Scientist: Our target is prolactin from the Japanese eel, Anguilla japonica. The site is a mostly helical surface with adjoining loops, and the binder is a 66-residue minibinder.

Target sequence: VGLGDMLERASQLSDKLHSLSTSLTNDLDTHFPPMGKILMPRPSMCHTASLQTPHDKDQALRVPESELLSLARALLLSWNDPLLLLTSEAPTLSHPQNGVIYSKTRELQDQSNSLSSGLDRLIHKIGSSSKSLSPLPFQGGDLGSDKNSRLINFYFLLSCFRRDSHKIDNFLKLLRCRAAKQDRC

Starting binder: DLSPEEFEKLAAKIKLRFYKRNEGRPQPPELADPDASLADLQRALREVAAADGGSEDSEDAYWRQQ

The predicted pose of the binder on its target:
């Protein structure tokens, strides 16, 4: 399987991952009417903030392909523990649609695992000339015991994930574009 | 359940706890004060934003548009 085909598949998964995370935050926000803006985290409040990423497309295009791929992988893997926490907490959320939220959270975790496997294969295919970046540890233990705190923490973490999934999607689409040797990425 | 102000206070406290946990800094005294006003918590959040220098907001906005 060629590199271009692998990048096409990975970018389809990252697109789905971001789209699903957006759908999930929208579902949660129907219970928190007009509160979405006050719950939007600043980037520094997300546990992945210390992982330096390109500030824009021009900067991203100057990053070597293997390094940009490693950044995407490190960012995604930083969410393994939080996604497991969200999946375990979703069935007992005090939300009228918690069944749908649980189903989508499980799907999000499944899609994240699929993309992680794809990124591993991509890195192996490129050859390991880039140094491996370590994922960032998540130090939260649970969402709390109070029903309102649990909902807010769930939404907050999901909003952080949505932000990072969008970055991952953009990085993979740029890599796909560069592999296709297009004039403009 | 919670009034809009009570919800906003709780959200601010949760945000500040995440920020302090991620940065390893001491917790602001407003987190321990049950009488802290929304204005106090909002001021603490603005101090976080000022400490960030603003560049993260620009990066976040850029990638969000893509």
């Amino acid at each position: 399987v060629g590199l271009g085909d692998m990048l096409e598949r990975a970018s389809q998964l990252s697109d789905k991952l971001h789209s699903l995370s957006t759908s999930l935050t929208n579902d949660l926000d129907t219970h928190f009417p007009p509160m979405g803006k006050i719950l939007m985290p600043r980037p520094s409040m997300c546990h992945t903030a210390s992982l330096q990423t390109p500030h824009d497309k021009d900067q991203a295009l100057r990053v070597p392909e293997s390094e940009l791929l490693s950044l995407a992988r490190a960012l995604l893997l930083s969410w393994n523990d939080p996604l497991l926490l969200l999946t375990s907490e979703a069935p007992t959320l005090s939300h009228p649609q918690n069944g749908v939220i649980y189903s989508k959270t499980r799907e999000l975790q499944d899609q994240s695992n699929s993309l992680s496997s794809g990124l591993d294969r991509l890195i192996h295919k490129i050859g390991s000339s880039s140094k491996s970046l370590s994922p960032l540890p998540f130090q939260g233990g649970d969402l709390g015991s109070d029903k309102n705190s649990r909902l807010i923490n769930f939404y907050f973490l999901l909003s952080c994930f949505r932000r990072d999934s969008h970055k991952i999607d953009n990085f993979l689409k740029l890599l796909r574009c560069r592999a296709a040797k297009q004039d403009r990425c | 359940d919670l009034s809009p102000e009570e919800f906003e206070k709780l959200a601010a406290k949760i945000k500040l706890r995440f920020y302090k946990r991620n940065e390893g800094r001491p917790q602001p005294p407003e987190l321990a004060d049950p009488d802290a006003s929304l204005a106090d918590l909002q001021r603490a959040l603005r101090e976080v934003a000022a400490a960030d220098g603003g560049s993260e907001d620009s990066e976040d906005a850029y990638w969000r548009q893509q």

Colleague: Every structure and binding effect here is computed, not measured. Each variant is compared with the template, the best design so far.

Scientist: Does the A11L+K15Y variant hold onto the target as well as the starting binder?

Colleague: No, it is predicted to hold far less well. In binder helix 1, Leu11 gains packing against target Ile38. Tyr15 keeps lysine's contacts with target Met45 and Phe156, but loses Leu39 and a hydrogen bond to the Ile38 backbone. Contacts further along also disappear, so the added bulk may unseat the helix.

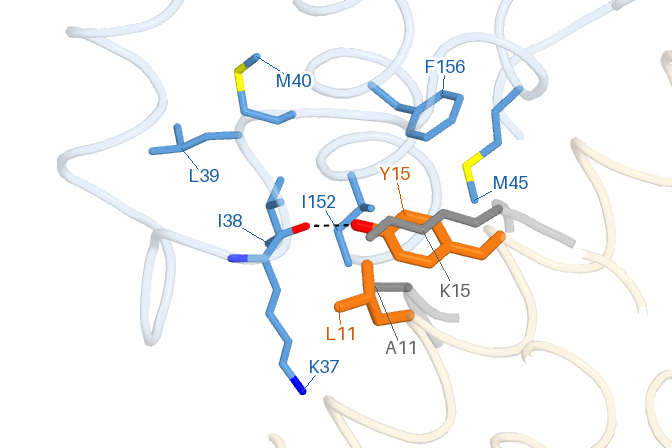
A11L+K15Y near target Ile38, Leu39, Met45 and Phe156, with old side chains gray, new ones orange and target residues blue. Dashes in these pictures mark polar contacts in a single prediction; the text follows the consensus of the predictions, so the two can differ.

Scientist: Were the binder to carry F18A, how would it fare?

Colleague: Likely better, so this becomes the template. In helix 1, Phe18 lies against target Phe156 and Leu157, whereas Ala18 meets Met45 and Phe156. Binder Phe7 and Ala11 gain contacts, though Asn22 loses target His47. A smaller side chain may let the helix settle more snugly.

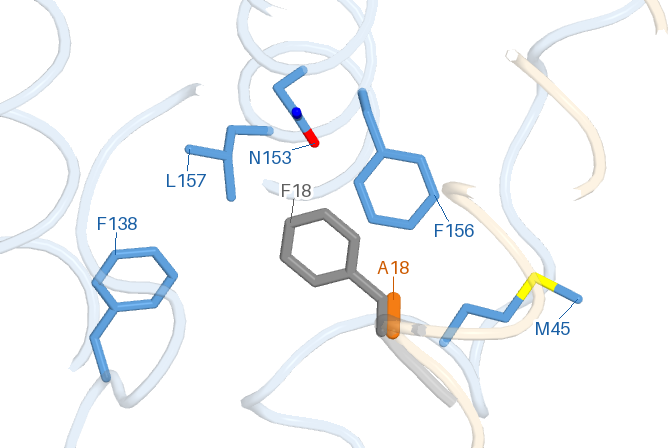
F18A beside target Met45, Phe156 and Leu157.

Scientist: Does A50E favor binding or disfavor it?

Colleague: Neither, the prediction suggests, so the template stays. This helix 2 position makes no lasting target contact as alanine or glutamate.

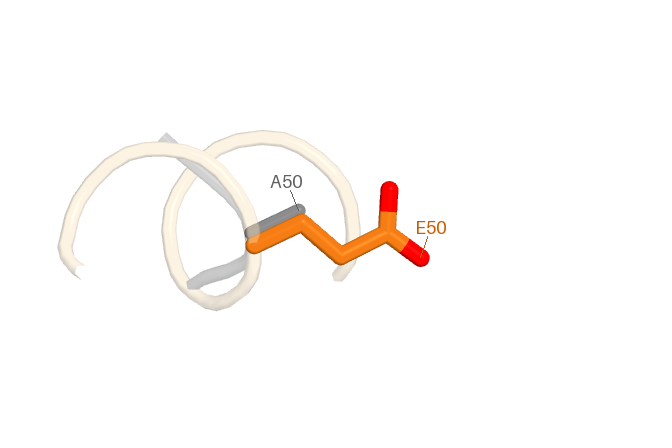
A50E, with no target residue close enough to draw.

Scientist: Rank E56A against the template: which binds more strongly?

Colleague: Neither; they are computed to be about equivalent. Glu56 in helix 3 touches target Pro43 and hydrogen-bonds to the Ser44 backbone. Alanine does neither, so those contacts seem dispensable. The template keeps glutamate.

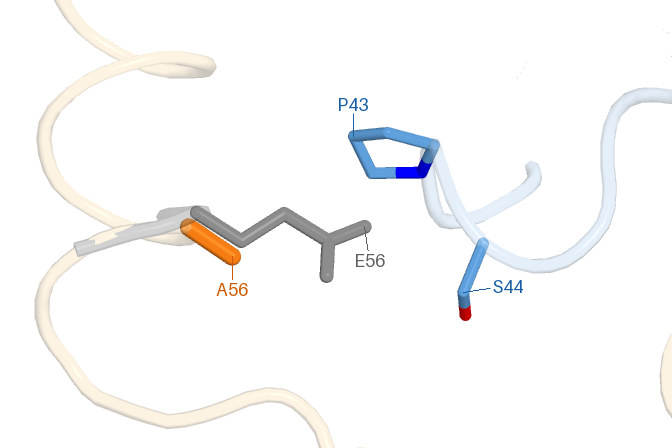
E56A beside target Pro43 and Ser44.

Scientist: Say whether D35R+R46D hurts or helps.

Colleague: Neither, as modelled, and it is not kept. These charge reversals, in a binder loop and helix 2, involve no persistent target contact before or after.

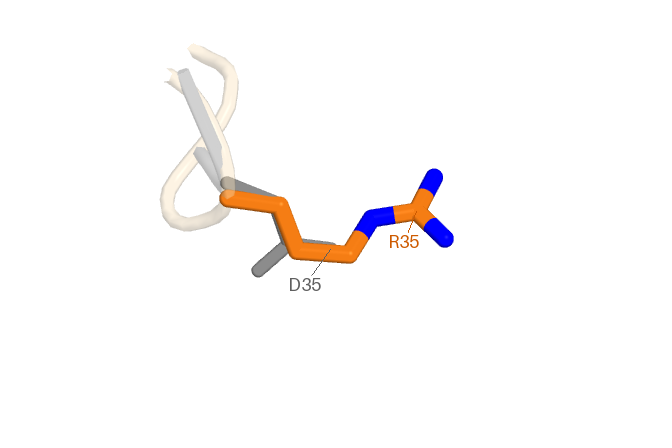
D35R, with no target residue in drawing range.

Scientist: With A49Q+Y62S, is binding tightened or loosened?

Colleague: Loosened, by the look of the prediction. Gln49 in helix 2 rests against target Arg42, as alanine does. In helix 3, Ser62 retains target Asp56 but loses tyrosine's packing and backbone hydrogen bond with Lys57. Lost reach is a plausible cause, though the mutations are not separated.

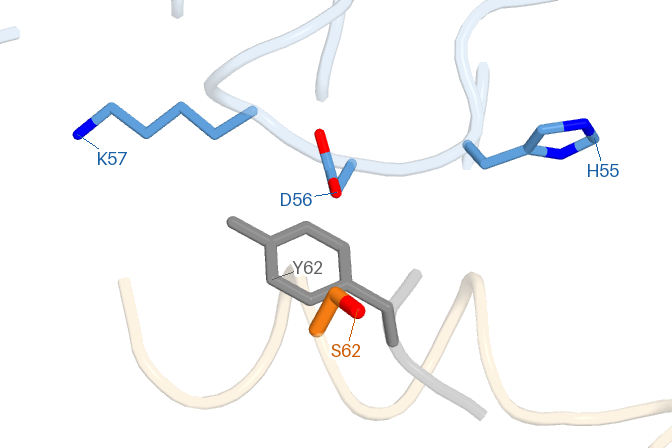
Y62S beside target His55, Asp56 and Lys57.

Scientist: Does N22T+Q66H hold on as well as the template?

Colleague: No, its predicted hold is weaker. Asn22 in helix 1 hydrogen-bonds to the target backbone at Ser44, Met45 and Cys46, which the shorter threonine only grazes. At the binder's tail, His66 trades packing against target Asn170 for a hydrogen bond from its own backbone. Losing the Asn22 amide may be the greater cost.

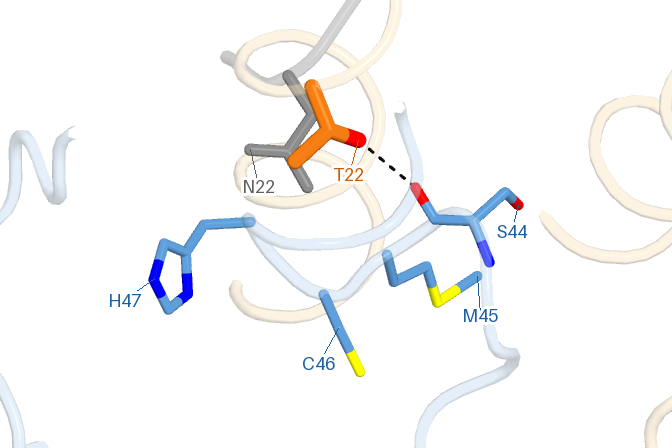
N22T near target Ser44, Met45 and Cys46.

Scientist: How would a binder carrying Q27F fare?

Colleague: Likely on par with the template, which stays. Neither glutamine nor phenylalanine finds a steady target partner from this loop position.

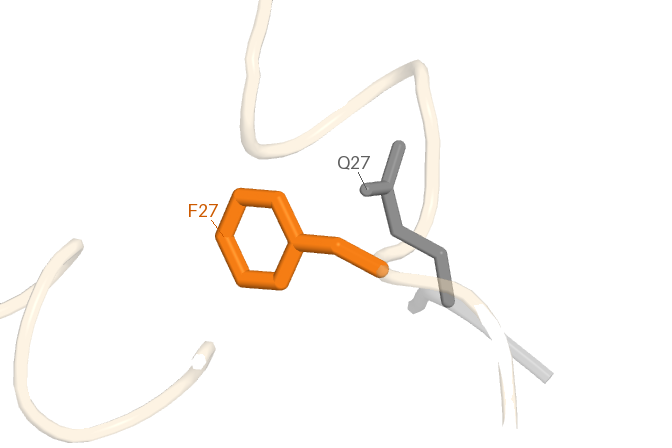
Q27F, with no target residue near enough to show.

Scientist: Is binding favored or disfavored by F7Y+Y19R?

Colleague: Strongly disfavored in the prediction, and the binder shifts position. Phe7 in helix 1 nestles among target His31, Pro33, Met35, Ile38 and Ile152; tyrosine keeps only Pro33 and Ile152. Further along, Arg19 nearly loses tyrosine's contacts with target Ser44 and Met45. Added polarity may suit these largely nonpolar contacts poorly, but either mutation could be responsible.

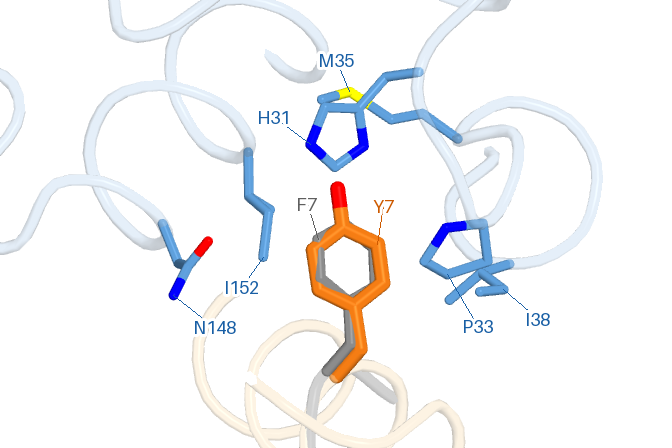
F7Y among target His31, Pro33, Met35, Ile38 and Ile152.

Scientist: Which binds more strongly, D52Y or the template?

Colleague: The template is expected to. Asp52 in helix 2 forms a salt bridge with target Arg42 and a hydrogen bond with Ser44, while tyrosine merely leans on Ser44. Binder Glu56 picks up both interactions, apparently without making up for the missing carboxylate.

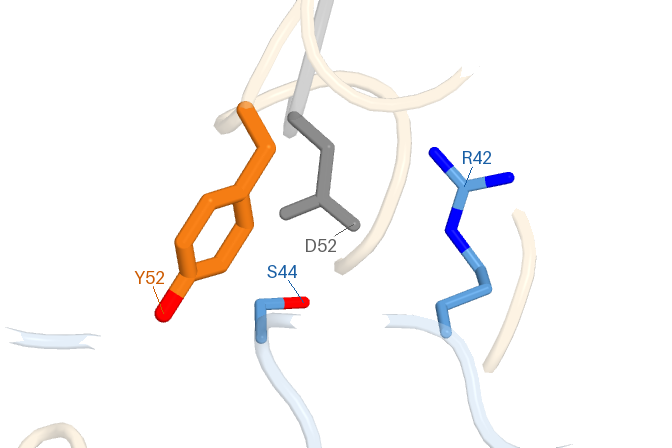
D52Y beside target Arg42 and Ser44.

Scientist: Does K15R+E59G help or hurt?

Colleague: It hurts predicted binding. Arg15 keeps the hydrogen bond to target Met40's backbone, but loses the one to Ile38 and the packing against Leu39. In helix 3, Gly59 gives up a salt bridge with target Lys167, a hydrogen bond to Thr53 and most contact with His55. Glycine may also destabilize the helix, so both mutations could contribute.

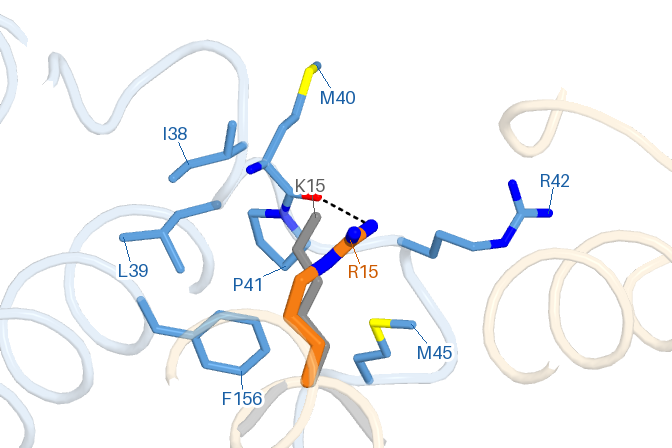
K15R near target Ile38, Leu39, Met40, Met45 and Phe156.

Scientist: Does V48E+Q66L tighten or loosen binding?

Colleague: It loosens it greatly, as modelled. Val48 in helix 2 skims target Arg42, Ser44 and Met45, whereas glutamate has no stable contact. Binder Leu66 keeps target Asn170 and adds Lys57. Elsewhere, binder Asp52 and Asp60 lose packing against target Arg42 and Pro43, respectively. These modest changes do not fully explain so large a drop.

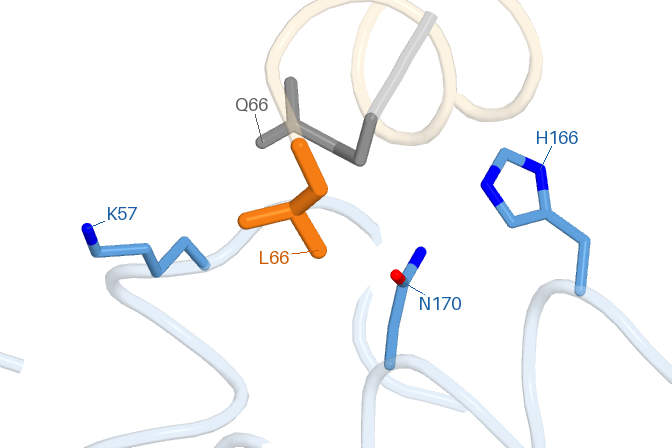
Q66L near target Lys57, His166 and Asn170.

Scientist: Does K20Y+D40T still hold the target as well as before?

Colleague: Yes, and it is predicted to hold even better, so both mutations join F18A in the template. Neither position, in helices 1 and 2 respectively, steadily touches the target before or after. The contacts do not explain this gain.

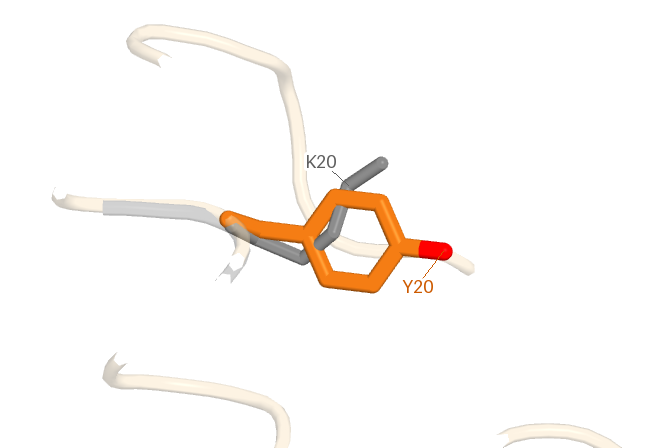
K20Y, with no target residue close enough to appear.

Scientist: Were the binder to carry V48W, how would it compare?

Colleague: Likely worse than the new template. Tryptophan loses valine's glancing contacts, while binder Lys15 loses target Phe156 and its hydrogen bond to Met40. Binder Asp52 again loses packing against target Arg42. A compact, nonpolar residue here may help its neighbors sit properly.

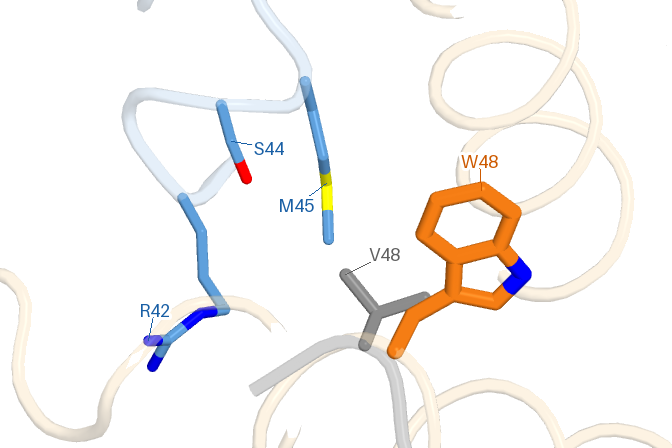
V48W near target Arg42, Ser44 and Met45.

Scientist: Does Y19V+D60E favor binding or disfavor it?

Colleague: It disfavors predicted binding. Val19 touches target Met45 in place of Ser44. In helix 3, Glu60 preserves the salt bridge to target Arg163 but loses Pro43. Side-chain length may matter alongside charge, although the effect cannot be assigned to one mutation.

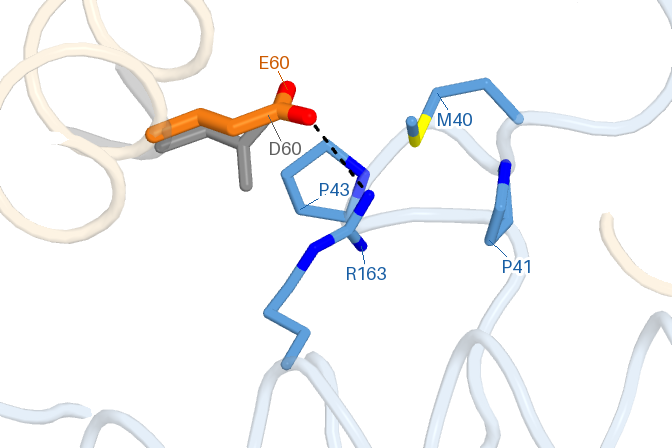
D60E near target Pro43 and Arg163.

Scientist: Rank F7I+A11L against the template.

Colleague: The template is computed to bind more strongly. Binder Phe7 contacts target Phe32, Met35, Leu39 and Ile152, while isoleucine reaches only Phe32. Binder Leu11 presses against target Leu39 and Ile152, which alanine just brushes, but that apparently cannot replace the ring's broad coverage.

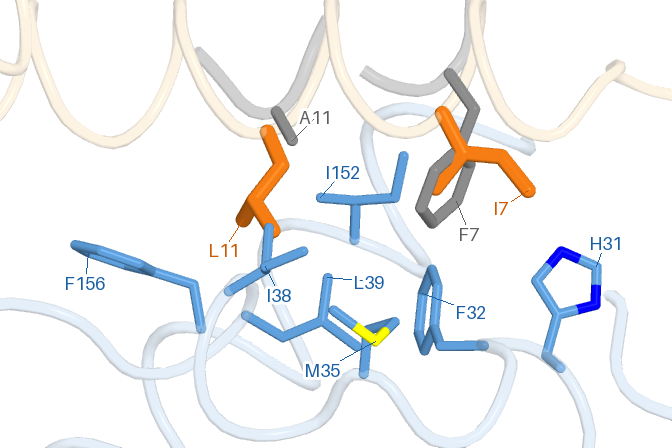
F7I+A11L among target Phe32, Met35, Leu39 and Ile152.

Scientist: Which design is best overall?

Colleague: F18A+K20Y+D40T, which is predicted to bind far better than the start and has a confidently modelled interface.

Its sequence: DLSPEEFEKLAAKIKLRAYYRNEGRPQPPELADPDASLATLQRALREVAAADGGSEDSEDAYWRQQ

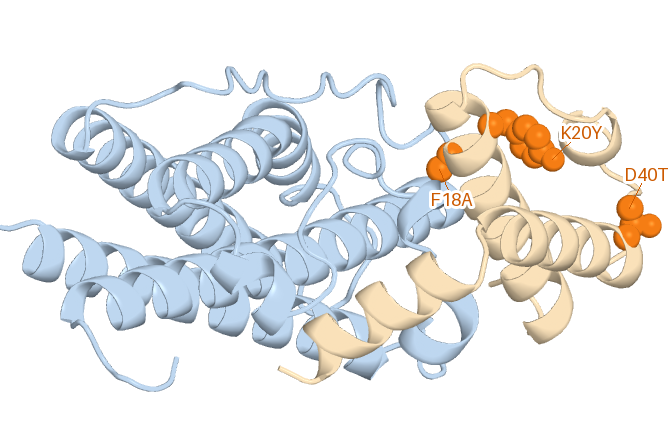
The final complex, with the target pale blue, the binder pale orange and the side chains of F18A+K20Y+D40T as orange spheres.

Scientist: So what does this target want from a binder?

Colleague: In binder helix 1, the predictions favor Phe7 against the nonpolar patch around target Met35 and Ile152, small residues at 11 and 18, Tyr19 beside target Ser44, and Lys15 and Asn22 hydrogen-bonding to the target backbone. In helices 2 and 3, they favor compact Val48 and acids facing the target's positive charges: Asp52 and Asp57 with Arg42, Glu59 with Lys167, and Asp60 with Arg163. Binder Tyr62 and Trp63 add aromatic packing around target Asp56.

The evidence is clearest at binder positions 18, 48 and 52, each changed alone. The rest comes from paired mutations or, for Asp57 and Trp63, contacts only. The predictions argue against crowding helix 1's binding face, putting bulk at 48, or removing the side chains that make the main hydrogen bonds and salt bridges.